# Side-chain changes in a minibinder for dephospho-CoA kinase

The target is dephospho-CoA kinase from Atopobacter sp. AH10.

Target sequence: MRTEKRIDQSRFPFCLEGEKVTSMWKVGLTGGIACGKSTVTAYLKEQGIQVIDADEISHRLMGEDPEIKAALLSHFGEDILDQQADLDRKEIAKRVYASADELSFLNRLMHPRIRQSIEEDLAQLQALGNTLAVIDVPLLFEAHFEDLVDEILVVALPKAMEVERLMARDGIGQDLAEKKIASQLALEEKIARADRVIDNSGTIASTKNQVEAWLKEKEEKHVMS

Starting binder: SLQELIKRADQVNEFFGDEYYQLYLRIVDKYAADEEKAVELFLESVKIDDEEEFEEFFEEFLS

Predicted complex (target, then binder):
Amino acid sequence: MRTEKRIDQSRFPFCLEGEKVTSMWKVGLTGGIACGKSTVTAYLKEQGIQVIDADEISHRLMGEDPEIKAALLSHFGEDILDQQADLDRKEIAKRVYASADELSFLNRLMHPRIRQSIEEDLAQLQALGNTLAVIDVPLLFEAHFEDLVDEILVVALPKAMEVERLMARDGIGQDLAEKKIASQLALEEKIARADRVIDNSGTIASTKNQVEAWLKEKEEKHVMS
Amino acid sequence: SLQELIKRADQVNEFFGDEYYQLYLRIVDKYAADEEKAVELFLESVKIDDEEEFEEFFEEFLS
Repeated sequence: MRTEKRIDQSRFPFCLEGEKVTSMWKVGLTGGIACGKSTVTAYLKEQGIQVIDADEISHRLMGEDPEIKAALLSHFGEDILDQQADLDRKEIAKRVYASADELSFLNRLMHPRIRQSIEEDLAQLQALGNTLAVIDVPLLFEAHFEDLVDEILVVALPKAMEVERLMARDGIGQDLAEKKIASQLALEEKIARADRVIDNSGTIASTKNQVEAWLKEKEEKHVMS
Repeated sequence: SLQELIKRADQVNEFFGDEYYQLYLRIVDKYAADEEKAVELFLESVKIDDEEEFEEFFEEFLS
């Protein structure tokens, strides 16, 4: 039996000596708007858990992916390039605001590529012997990414706190905050679909303790499987 | 409708960081009592390419 030395403090080590390749447990992390999912992801990273960030993937695809660039040029024309021949995000946004059909195009282009990138990252993590990976997906349910994961964690707040946190985050009044919350799948529906709910209404320590308790459950399950 | 604008603004901002996102928040929050006007003003603001024209719009509606 070999104990791995962890520079990054990983808790779900690669291979155990003499073991067959094990399945990787895939966890989707989502939550209500402004519910403080970052507290959870920060703790997971401190504990050495591999976290795939869907928002970082999306930004990378828009900034660097030549197939995305080519598709955008084919659809919108060269007017969406700036003087450096990079994508002009301001011009693309103008097109999307002009017609709902353009948002639908952007979704049809981006969602399959985000999904593919997540699948590639998961396969790579599994090939390196990881036994747990977390996918941070703000719109997990709205993008229909549930089938990528084995377990769903939802970070939640009481509605009044969700509104207050959103008002502070965006610098907006209650009316707009409530409308923005209403534009997404209701947090109660996300909770009903979750395998685990992390309550972020208390202290940061309380949130971390809930995540730690969950991690200990996964460690016990991994050892016994 | 305002619900449609919210979805577009939030989705665009998630894909690549929308440069109009703060303008959207300011217009829609300021004119929250009149959703049709809020939507109209935002959509007009994003069509403005000329900097002097935009400053005139900004001073009239957002300052």

Every structure and outcome here is a computed prediction, and none has been measured.

## 1. Positions 16, 17 and 35

This variant puts leucine in place of the binder's Phe16, serine in place of Gly17 and lysine in place of Glu35. It is predicted to bind far worse than the starting design, which remains the reference.

Leu16 touches the same target residues as the phenylalanine (Met62, Arg89, Ile92 and Ala93), but may fill that patch less well. Ser17 hardly reaches the target. Lys35 gives up a salt bridge to target Lys179 and brings a positive charge near it.

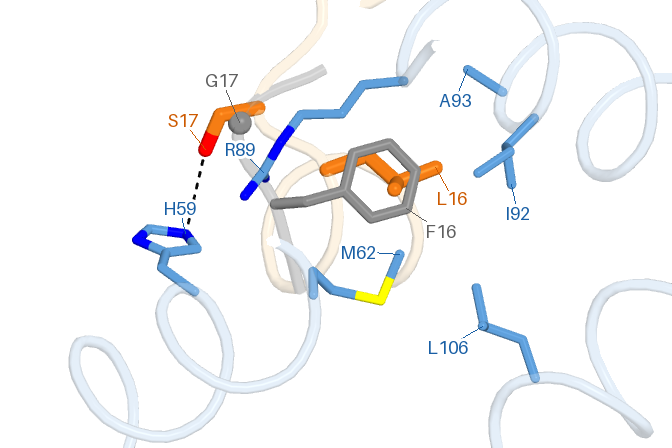
Leucine at 16 and serine at 17 near target His59, Met62 and Arg89, with old side chains gray, new ones orange and target residues blue. These views use one predicted model apiece and draw its polar contacts as dashes; the text goes by what most predictions agree on, which may be fewer bonds.

## 2. Positions 2, 8 and 19

With tyrosine in place of Leu2, glutamine in place of Arg8 and aspartate in place of Glu19, calculations indicate that complex formation is less favorable.

Tyr2 keeps the contact with target Lys179, and Asp19 gains a salt bridge to target Arg89. Arg8 hydrogen-bonds to the target backbone at Val96 and Tyr97; the shorter glutamine bonds to Val96 and Ser99 instead and leaves Ala100. Arginine's reach may suit this site better.

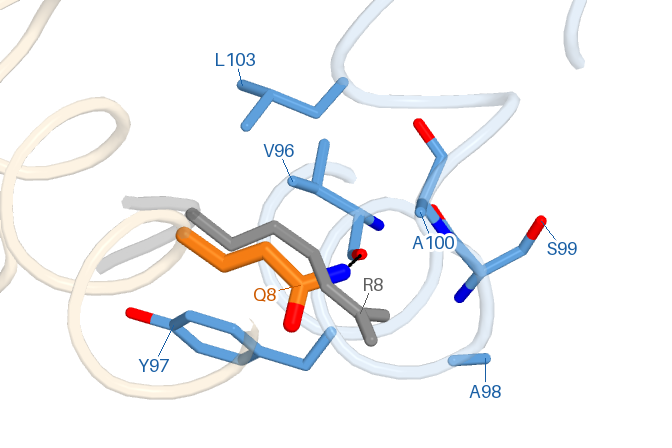
Glutamine in place of Arg8, beside target Val96, Tyr97, Ser99 and Ala100.

## 3. Positions 11, 12 and 19

For glutamate in place of Gln11, glutamine in place of Val12 and serine in place of Glu19, the computed result is weaker binding.

Val12, in the binder's first helix, rests on the target's nonpolar Ala93 and Val96. Gln12 abandons them for Leu103 and a hydrogen bond to Asn107, plausibly a poor trade. Residue 11 shifts from target Leu103 to Leu139, while residue 19 stays peripheral.

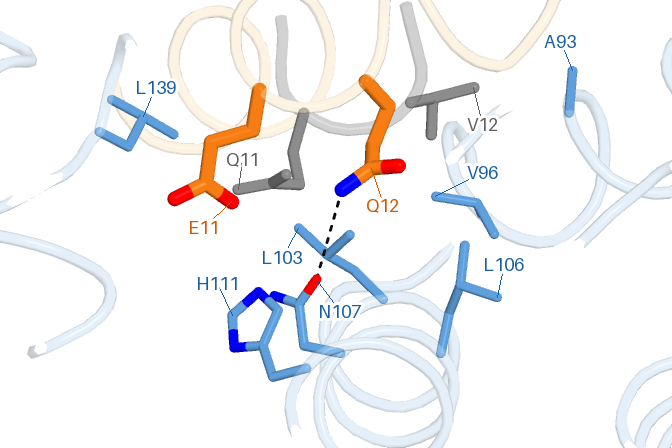
Glutamate at 11 and glutamine at 12, with target Ala93, Val96, Leu103 and Asn107.

## 4. Positions 5, 14 and 16

With isoleucine in place of Leu5, alanine in place of Glu14 and serine in place of Phe16, predicted binding is greatly reduced.

Small, polar serine vacates the target patch that Phe16 covers, probably the largest cost. Ile5 only grazes target Tyr97, where leucine packs. Ala14 removes a negative charge near target Asp55, but also loses a backbone hydrogen bond to His59 and contact with Leu139.

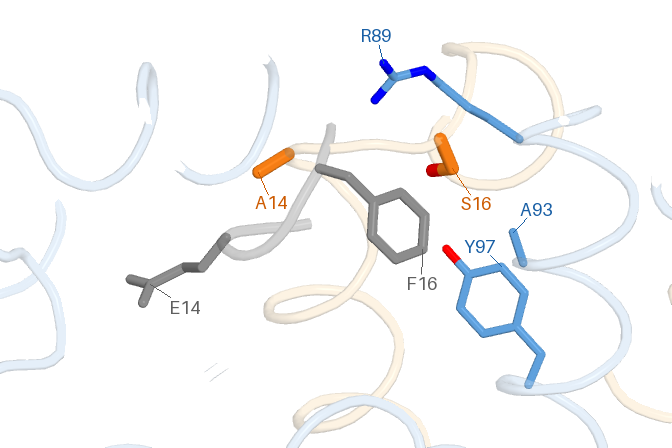
Serine at 16 and alanine at 14, with target Arg89, Ala93 and Tyr97 and the old binder laid onto the new pose.

## 5. Positions 14, 20 and 24

The variant with serine in place of Glu14, phenylalanine in place of Tyr20 and arginine in place of Tyr24 is expected to bind less well.

Ser14 replaces charge repulsion with a hydrogen bond to target Asp55. However, the binder's loop residue Tyr20 lies against target Lys90, Ala93, Lys94 and Tyr97, whereas Phe20 merely brushes Lys90. That loss may outweigh the gain. Residue 24 makes little contact in either form.

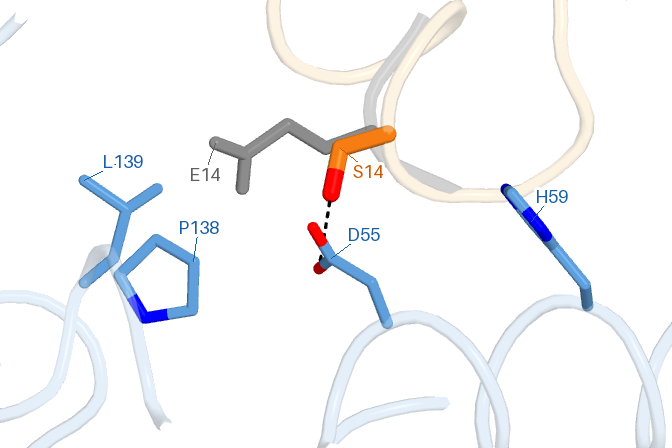
Serine in place of Glu14, near target Asp55, His59 and Leu139.

## 6. Positions 25, 43 and 49

Calculations indicate that alanine in place of Leu25, phenylalanine in place of Leu43 and histidine in place of Asp49 strongly disfavor the complex.

In the binder's second helix, Leu25 reaches target Asp170 and Ile172; alanine is too short to do so. His49 trades a salt bridge with target Lys94 for contact with Glu91. Phe43 adds target Ala98 to its Tyr97 contact, apparently too little to compensate.

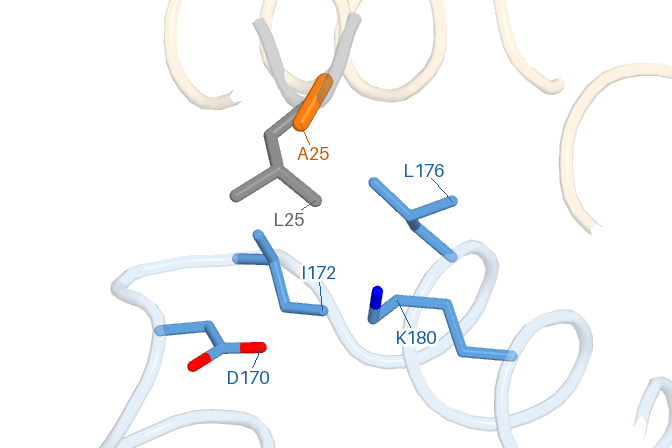
Alanine in place of Leu25, with target Asp170, Ile172 and Leu176.

## 7. Positions 6, 24 and 32

For leucine in place of Ile6, arginine in place of Tyr24 and valine in place of Ala32, the computed result is tighter binding. All three changes enter the new reference.

Leu6 retains target Lys179 and Lys180 and adds Leu176. Val32 extends from target Asp175 onto Leu176 and Lys179. Both plausibly bury more of that leucine and the greasy stems of the lysines, while Arg24 stays marginal. Elsewhere, binder Gln11 gains a hydrogen bond to target Asn107.

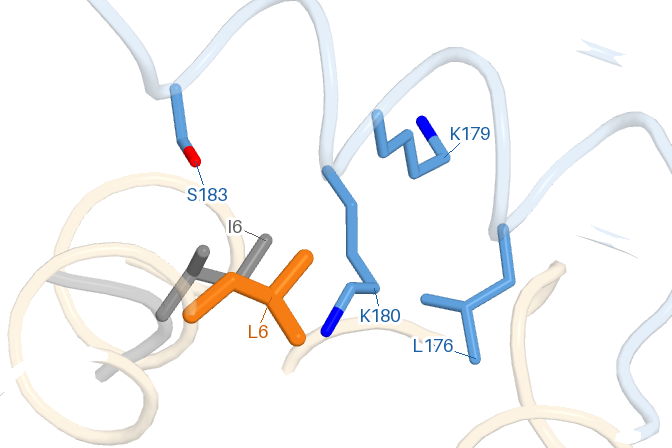
Leucine in place of Ile6, beside target Leu176, Lys179 and Lys180.

## 8. Positions 6, 22 and 43

With isoleucine in place of Leu6, arginine in place of Gln22 and glutamate in place of Leu43, predicted binding is reduced.

Ile6 loses target Lys179, which fits a preference for leucine's shape without proving it. Arg22 forfeits glutamine's hydrogen bond to target Asp170 and forms no salt bridge despite the opposite charge. Residue 43, already marginal, loses steady contact.

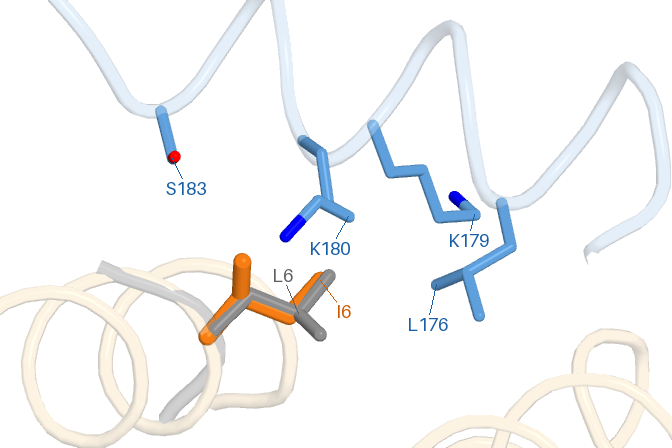
Isoleucine in place of Leu6, beside target Leu176, Lys179 and Lys180.

## 9. Positions 29, 42 and 47

The variant with glutamate in place of Asp29, tryptophan in place of Phe42 and asparagine in place of Lys47 is predicted to bind much worse.

Glu29 preserves a hydrogen bond to the backbone of target Gly173 but loses Leu176. Trp42, in the third helix, still packs against target Tyr97 and adds a hydrogen bond to it. Residue 47 remains peripheral. These modest shifts do not explain so large a drop.

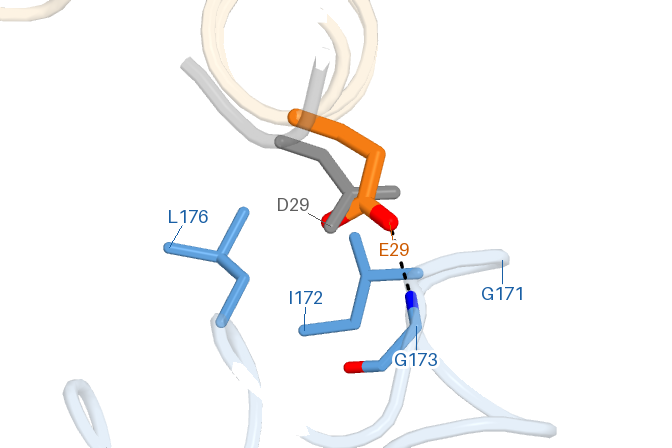
Glutamate in place of Asp29, near target Ile172, Gly173 and Leu176.

## 10. Positions 3, 7 and 15

Calculations indicate that isoleucine in place of Gln3, glycine in place of Lys7 and methionine in place of Phe15 favor complex formation. This variant becomes the reference.

Ile3 gives up a hydrogen bond to the backbone of target Ala182, but packs against Lys179 as well as Ala182 and Ser183, extending the nonpolar cover there. Met15 keeps target Leu106 and a backbone bond to Arg89 while losing Met62 and Met110. Residue 7 scarcely participates. The contacts leave the source of the gain uncertain.

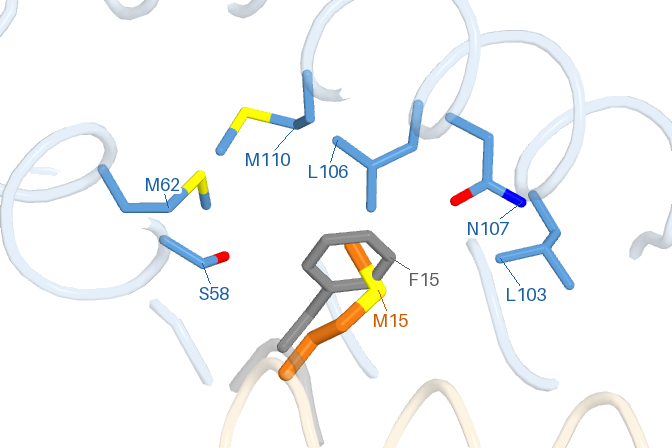
Methionine in place of Phe15, with target Met62, Leu106 and Met110.

## 11. Positions 14, 35 and 56

For serine in place of Glu14, aspartate in place of Glu35 and lysine in place of the binder's Glu56, computed binding is essentially unaltered. The reference stays.

Ser14 again hydrogen-bonds to target Asp55, Asp35 preserves the salt bridge to target Lys179, and residue 56 has no steady contact. Unless effects cancel, the repulsion at position 14 costs little.

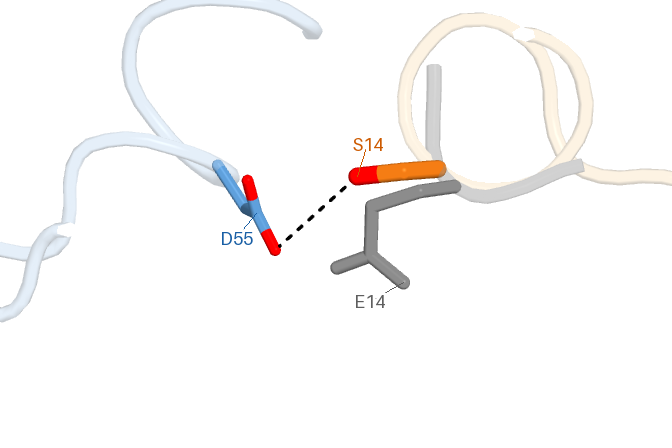
Serine in place of Glu14, beside target Asp55.

## 12. Positions 6, 14 and 46

With glutamate in place of Leu6, threonine in place of Glu14 and leucine in place of Val46, predicted binding falls sharply.

Glu6 forms a salt bridge with target Lys180, but binder Asp10 loses its own, so the bridge merely changes hands. Residue 6 also leaves target Lys179 and sets a charge against Leu176, probably an unfavorable setting. Leu46 loses target Lys94, and Thr14 makes little contact.

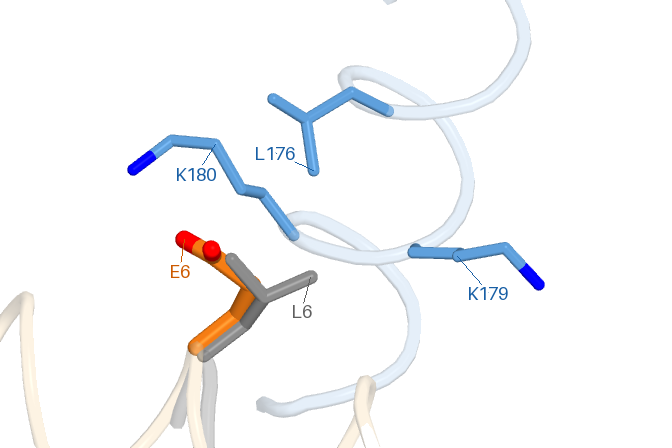
Glutamate in place of Leu6, with target Leu176, Lys179 and Lys180.

## 13. Positions 11, 42 and 43

The variant with glutamate in place of Gln11, isoleucine in place of Phe42 and glutamine in place of Leu43 is expected to bind more weakly.

Glu11 keeps target Leu103, Asn107 and Leu139, though a charge between leucines may be costly. Ile42 still meets target Tyr97, and Gln43 stays marginal. Binder Asp18 and Tyr21 both stop packing against Tyr97, which may also contribute.

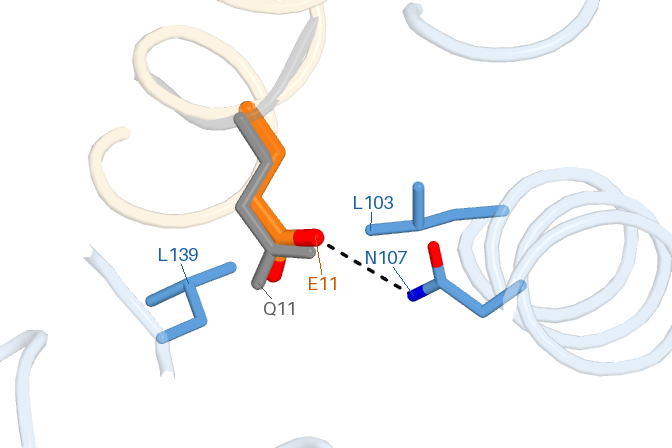
Glutamate in place of Gln11, among target Leu103, Asn107 and Leu139.

## 14. Positions 2, 9 and 11

Calculations indicate that alanine in place of Leu2, glutamine in place of Ala9 and glutamate in place of Gln11 make the complex far less favorable.

Ala2 no longer reaches target Lys179. Gln9 keeps alanine's contact with target Tyr97, but its bulk may crowd the site, since binder Tyr21 loses that ring. Glu11 again retains glutamine's partners.

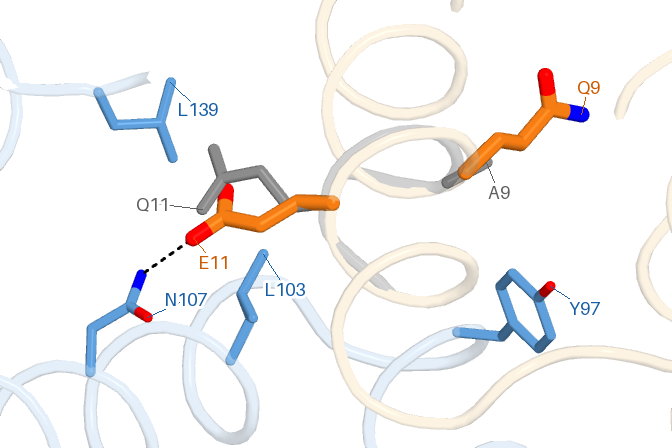
Glutamine at 9 and glutamate at 11, with target Tyr97, Leu103, Asn107 and Leu139.

## 15. Positions 11, 12 and 13

For tryptophan in place of Gln11, leucine in place of Val12 and arginine in place of Asn13, the computed result is much weaker binding.

Arg13 brings a positive charge close to target Arg169 and Lys180, a likely penalty. Trp11 reaches target Leu106 while binder Met15 loses it, suggesting competition for space. Leu12 keeps valine's partners.

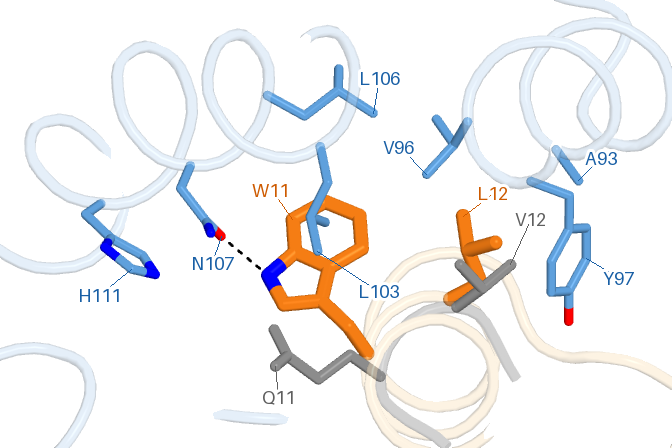
Tryptophan at 11 and leucine at 12, with target Ala93, Val96, Leu103 and Leu106.

## The resulting design

Variant 10 is the best overall, carrying Ile3, Leu6, Gly7, Met15, Arg24 and Val32. Its modelled interface is confident, and it is predicted to bind better than the starting design.

Final binder: SLIELLGRADQVNEMFGDEYYQLRLRIVDKYVADEEKAVELFLESVKIDDEEEFEEFFEEFLS

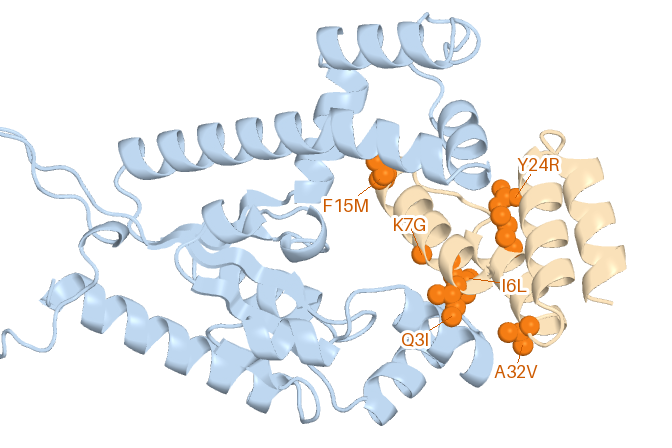
The final complex, with the target pale blue, the binder pale orange and side chains that differ from the start as orange spheres.

## What this target wants

Because the changes come in threes, preferences at single positions remain inferences. The predictions favor nonpolar binder residues at 2, 3, 6 and 32, covering the target helix that carries Leu176 and Lys179. They also favor a bulky Phe16 against target Met62 and Ile92, a nonpolar Val12 against Ala93 and Val96, and Leu25 reaching Asp170. Target Tyr97 is a hub, met by the binder's small Ala9, aromatic Phe42 and Val46.

The favored polar contacts pair acidic binder residues at 10, 35 and 49 with target Lys180, Lys179 and Lys94, respectively. Binder Arg8 and Asp29 bond to the target backbone, and neutral Gln11 bonds to target Asn107.

The predictions argue against shrinking binder residues 2, 16 or 25, enlarging 9 or 11, placing acids at 6 or 11, and placing positive charges at 13 or 35. A new hydrogen bond or salt bridge seldom appears to repay lost packing.